Student: A lysine near the end of the target chain sits between two acidic side chains of a 94-residue minibinder. The target is a GRAM domain-containing protein from Vagococcus silagei.

Target sequence: MNTYFTLNTLNSSQTSFALLSIDDSYLILKITTGRLKKEKKIISLKDAQHIGMDSYHTSKRLFIVIGNETYFFYENGAGVIHYLYKHLSQITEVKKYA

Starting binder: NSSASAESEARALLPLLRMIDEGSLKGIIQPVILFSRIVRGSDLSEAQVRELKQDARDRRAALAAAGPAKNAAKIKVLDQMFADLEEKERRLQQ

This is the structural model for those sequences.
Amino acid sequence: MNTYFTLNTLNSSQTSFALLSIDDSYLILKITTGRLKKEKKIISLKDAQHIGMDSYHTSKRLFIVIGNETYFFYENGAGVIHYLYKHLSQITEVKKYA
Amino acid sequence: NSSASAESEARALLPLLRMIDEGSLKGIIQPVILFSRIVRGSDLSEAQVRELKQDARDRRAALAAAGPAKNAAKIKVLDQMFADLEEKERRLQQ
Repeated sequence: MNTYFTLNTLNSSQTSFALLSIDDSYLILKITTGRLKKEKKIISLKDAQHIGMDSYHTSKRLFIVIGNETYFFYENGAGVIHYLYKHLSQITEVKKYA
Repeated sequence: NSSASAESEARALLPLLRMIDEGSLKGIIQPVILFSRIVRGSDLSEAQVRELKQDARDRRAALAAAGPAKNAAKIKVLDQMFADLEEKERRLQQ
């Protein structure tokens, strides 16, 4: 599933496009654009400290906090936020923010 | 209240405060916005809010001791985050 996401670290904020898949408790991002192009990110959802969903520019956004990293996923019209919410909430709590 | 949501929110907010102290100003805009969003919508207890306020005070004091002029921007951001925590505490006391 094609998605775009922002990864915030201590020193950077980077937005990339990726092919998203979920394998058991792992969220897999095969990055297709930007500085991280051709890189693969594997997010262990068991290591996530907090997962939330809020509104961003009239669209839904999902965020995952893991250590010093925060992943932001944005709605792109294909229902990616609904897909993430459905699958991630089976593994851990996903809090909805107004 | 010790809900699972409140516990995970508290665990997420401490690293966001640390990012102000240890991170570059370039990387802190989204963490600050996220901090405000989580605090305002959280299920945090008064005790959890007070603990976060104390952590923010400690970090502010450390930045000021290390150099108030060179850390002025980070101190201003911490004051903003502290204000979000004070507003949350005030609402919990109503």

How is the interface arranged?

Tutor: That lysine, K95, pairs with binder E9 and D43. The binder's first helix lies over target H50 and V65, and its second over F63 and F72, all on strands. Every structure and outcome here is computed, not measured.

Student: What does S8N do in the binder's first helix?

Tutor: It scores below the starting design. Serine hydrogen-bonds to target H50, whereas asparagine only rests against it. The lost bond may contribute to the drop.

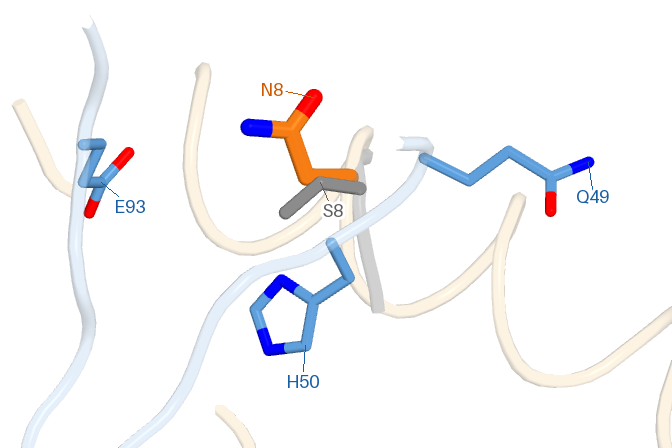
S8N with target Q49, H50 and E93, showing the old side chain in gray, the new in orange and the target in blue. The close-ups each come from a single predicted structure, whose polar contacts are dashed; some don't hold up in repeat predictions, and the text doesn't count them.

Student: And G41S, in the second helix?

Tutor: It is predicted to weaken binding sharply, and no reliable complex emerges. The glycine backbone hydrogen-bonds to target K95, so this close approach may leave no room for a side chain.

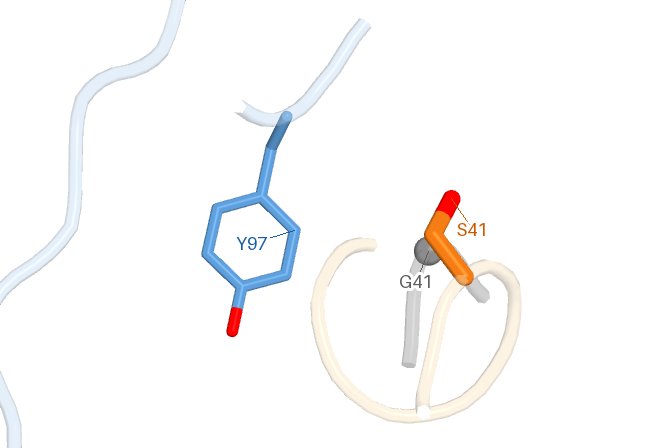
G41S beside target Y97.

Student: What about E9F?

Tutor: A large predicted loss, with the binder's placement uncertain. Glutamate lies against target H50, forms a salt bridge with K95 and hydrogen-bonds to Y97. A phenyl ring can supply neither polar interaction.

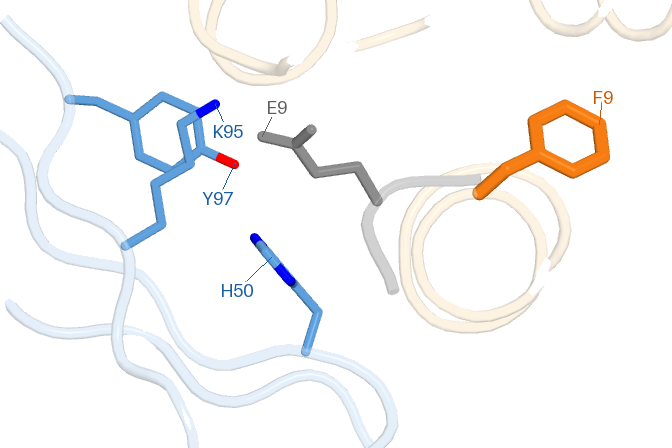
E9F laid onto the earlier design's pose, with target H50, K95 and Y97.

Student: How does R37Y fare in the second helix?

Tutor: It scores far below the start and has no dependable pose. Arginine pairs with target D54 and hydrogen-bonds to the S55 backbone. Tyrosine lacks the charge and flexible reach that probably serve both.

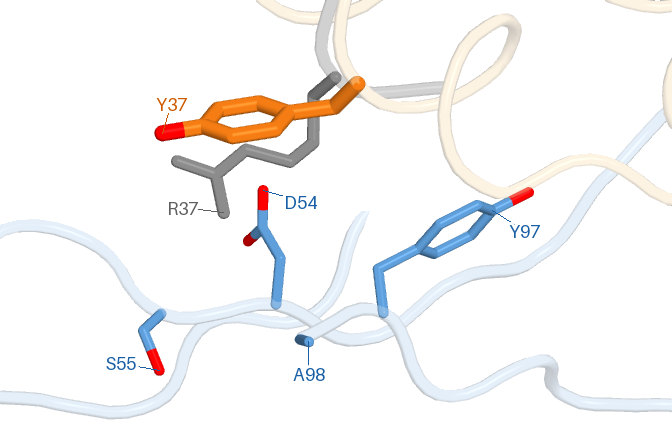
R37Y with target D54, S55, Y97 and A98.

Student: What about S42A, in the loop after that helix?

Tutor: It is computed to be very unfavorable, leaving the complex poorly defined. Serine only grazes target K95 and Y97, so contacts don't explain this. Its hydroxyl might support the binder's own loop.

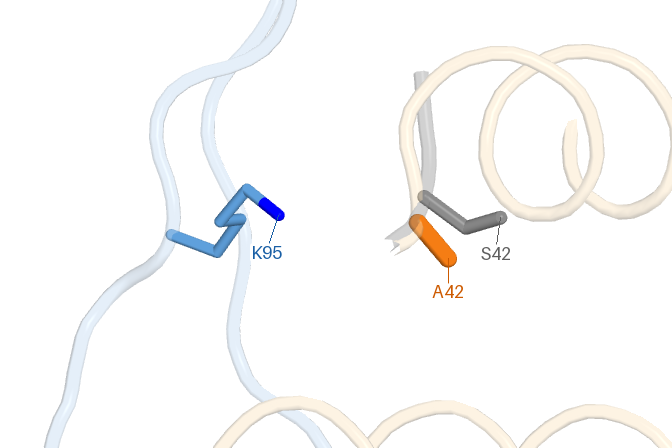
S42A near target K95.

Student: And P15T, in the first helix?

Tutor: A large predicted gain, making this mutant the running best. Proline hardly reaches target Q49 and G67. Threonine hydrogen-bonds to Q49 and packs against V65, which suits a side chain bearing both a hydroxyl and a methyl. Removing proline may also steady the helix.

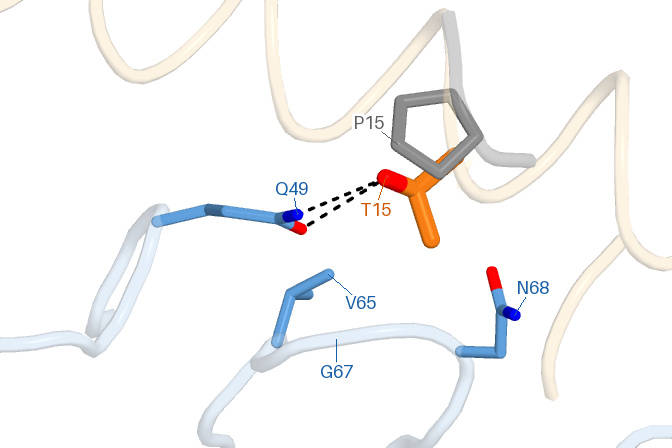
P15T with target Q49, V65, G67 and N68.

Student: With T15 in place, what does E22T do further along that helix?

Tutor: This mutant is expected to be a weaker binder. Both side chains merely brush target L10, so the contacts offer no explanation.

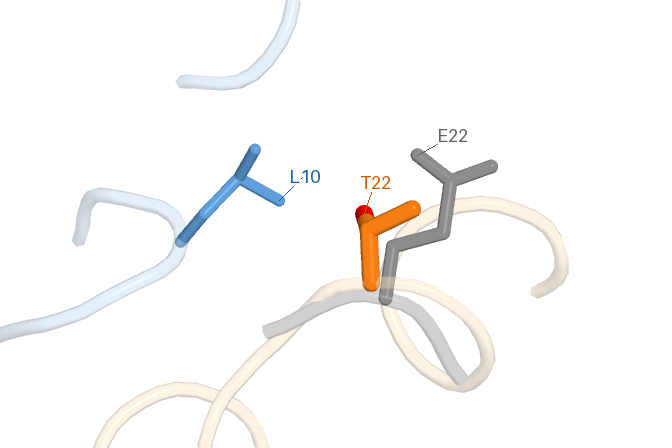
E22T near target L10.

Student: What about I38Q, in the second helix?

Tutor: It scores far below the running best, without a convincing bound arrangement. Isoleucine sits against target F63, and a polar amide is probably a poor partner for that nonpolar ring.

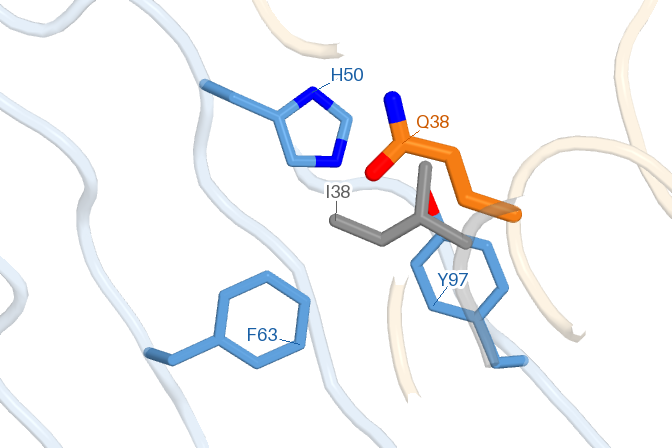
I38Q with target H50, F63 and Y97.

Student: How does E9D compare?

Tutor: It is predicted to weaken binding greatly, and the pose becomes unreliable. Aspartate keeps the charge but is one carbon shorter, perhaps too short to engage target K95 and Y97 together.

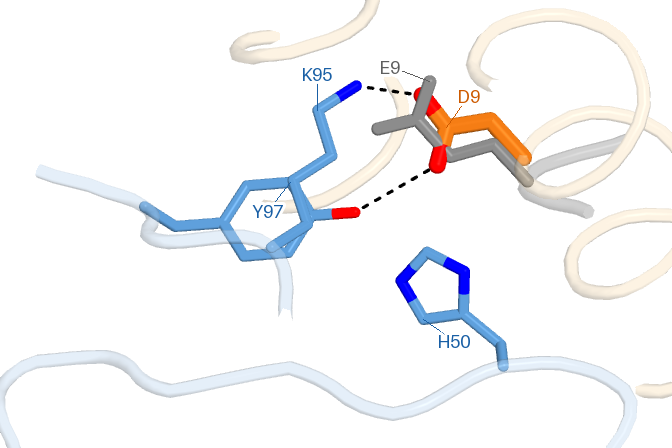
E9D with target H50, K95 and Y97.

Student: And E9Q?

Tutor: A predicted loss, though a smaller one. Glutamine still lies against target H50 and K95, but the salt bridge and the bond to Y97 disappear. Binder S5 gains a hydrogen bond to target E93, while binder S8 stops packing against H50. Together, these mutants suggest that glutamate's length preserves the fit and its charge adds to it.

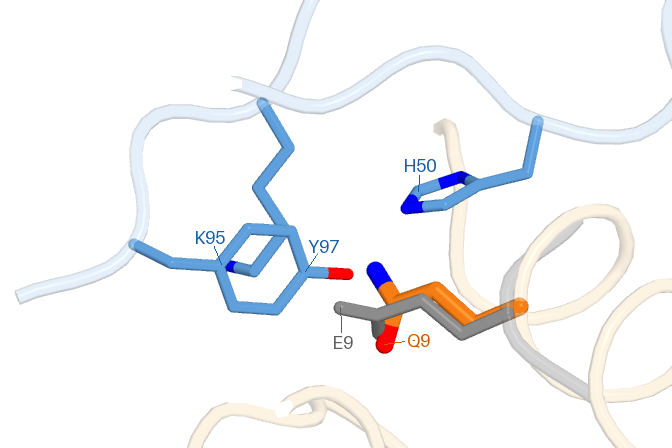
E9Q with target H50, K95 and Y97.

Student: What does A12I do, one helical turn along?

Tutor: It is computed to be strongly unfavorable. Isoleucine touches target H50 and V65 just as alanine does, but binder T15 loses its contacts with Q49 and V65, and binder P31 leaves target N8. The extra bulk seems to wedge the partners apart.

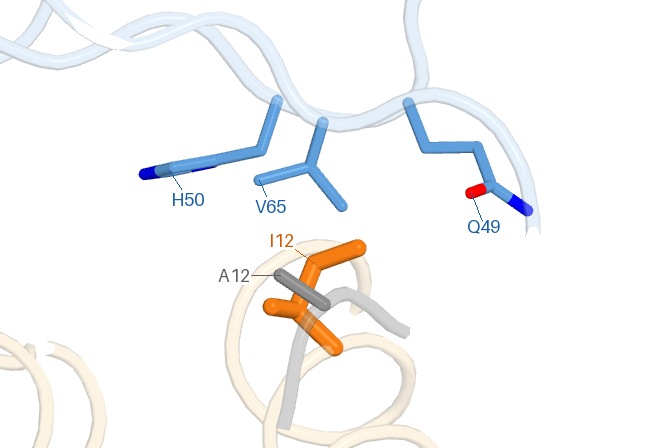
A12I with target Q49, H50 and V65.

Student: And P31L, in the second helix?

Tutor: It is predicted to strengthen binding and joins T15 in the running best. Proline rests on target N8, whereas leucine reaches T70. Binder Q30 gains a hydrogen bond to target N8, and binder S24 and K26 settle against target N11 and S12, respectively. The benefit may come from this wider adjustment as well as leucine's nonpolar packing.

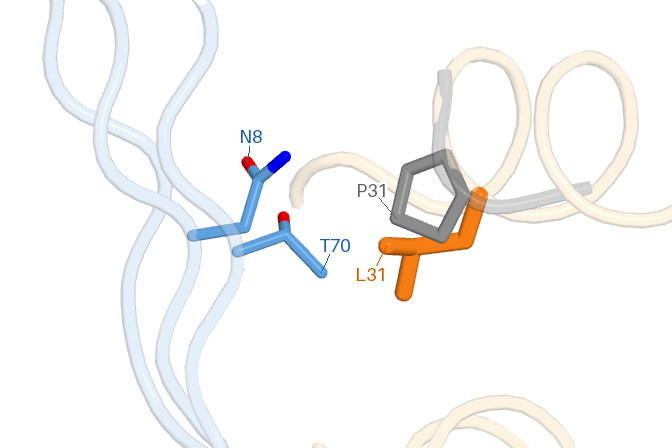
P31L with target N8 and T70.

Student: What about D43N, in the loop after the second helix?

Tutor: It scores about level with the running best, which stays as it is. Asparagine gives up the salt bridge and only skims target K95. That bridge appears dispensable, perhaps because binder E9 also pairs with the lysine.

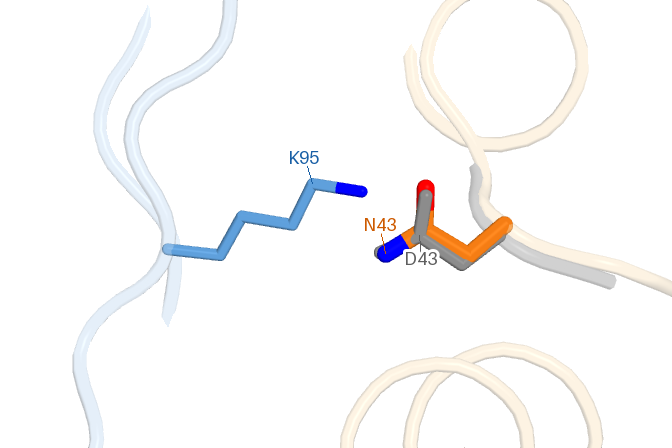
D43N beside target K95.

Student: How does L34D fare in the second helix?

Tutor: The mutant is expected to be a much weaker binder, with no trustworthy pose. Leucine nestles against target F63 and F72. Putting a short, charged side chain there probably sacrifices packing and buries a group that prefers water.

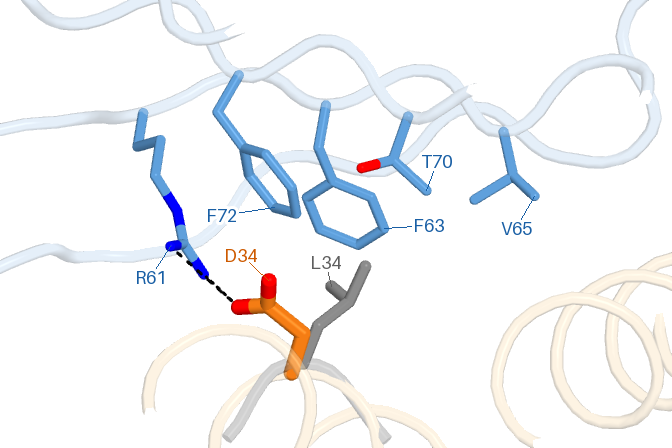
L34D with target R61, F63, V65, T70 and F72.

Student: And S8A?

Tutor: Predicted binding is essentially unchanged, so serine stays. Alanine still touches target H50 without the hydrogen bond, and binder I38 picks up contact with target Y97. The bond is apparently not essential in this background.

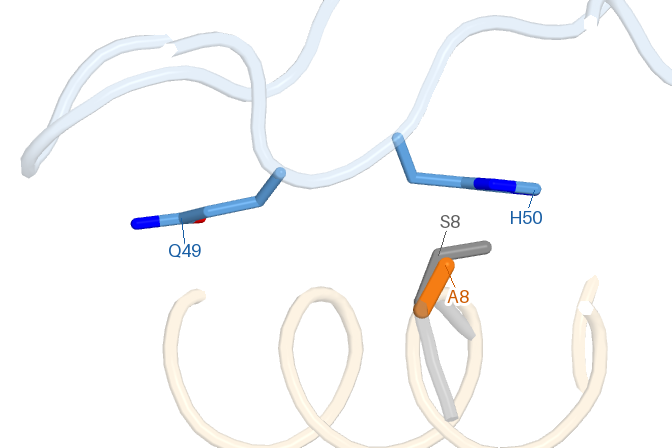
S8A with target Q49 and H50.

Student: What does R18T do in the first helix?

Tutor: It is computed to be roughly neutral and isn't carried forward. Arginine hydrogen-bonds to target N68, while the shorter threonine scarcely reaches L10 or N68. This bond to a loop seems to add little.

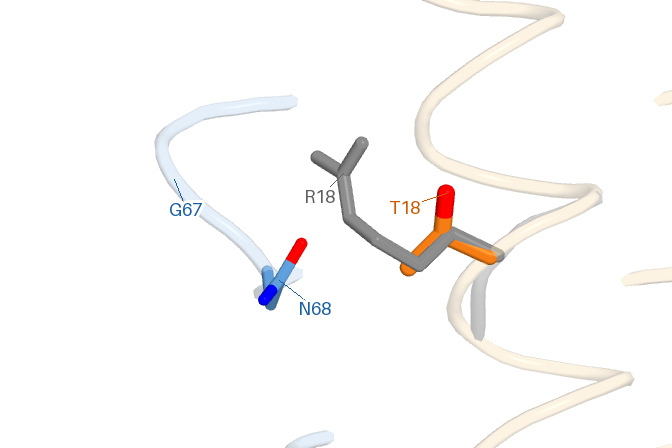
R18T with target G67 and N68.

Student: What about S8N, now alongside T15 and L31?

Tutor: It scores about the same as the running best, which keeps serine. Asparagine again touches target H50 without a hydrogen bond, but this time binder R11 gains contact with target Q49. That may compensate, and it shows that a mutation's predicted effect can depend on the surrounding design.

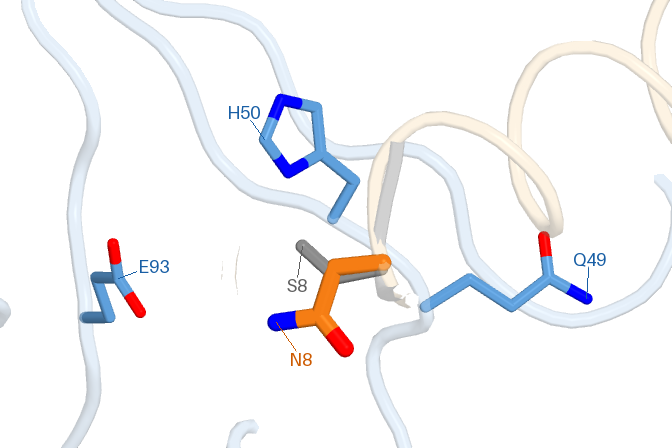
S8N with target Q49, H50 and E93.

Student: Which design comes out best overall?

Tutor: P15T/P31L, which scores far above the start and has a confidently predicted interface.

Final sequence: NSSASAESEARALLTLLRMIDEGSLKGIIQLVILFSRIVRGSDLSEAQVRELKQDARDRRAALAAAGPAKNAAKIKVLDQMFADLEEKERRLQQ

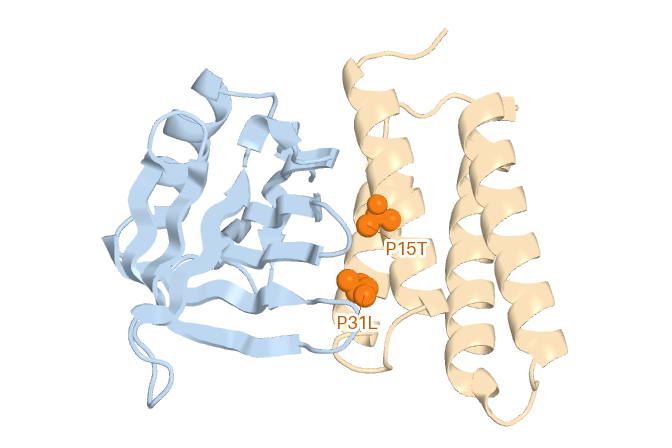
The whole final complex, with the target in pale blue, the binder in pale orange and the side chains that differ from the start as orange spheres.

Student: So what does this target want from a binder?

Tutor: The predictions favor nonpolar packing flanked by well-placed polar groups. Binder L34 and I38 cover the aromatic patch at target F63 and F72, with binder L31 against T70. Binder position 9 favors glutamate for target K95 and Y97, position 37 arginine for D54 and the S55 backbone, and position 15 threonine for Q49 and V65.

They also favor keeping the binder small at A12 and G41, and retaining S42 and E22, although contacts don't explain those two. Binder positions 8, 18 and 43 tolerate the tested changes in the best design. Avoid polar groups on the aromatic patch, bulk where the helices approach closely, shortening or neutralizing E9, and the original prolines at 15 and 31.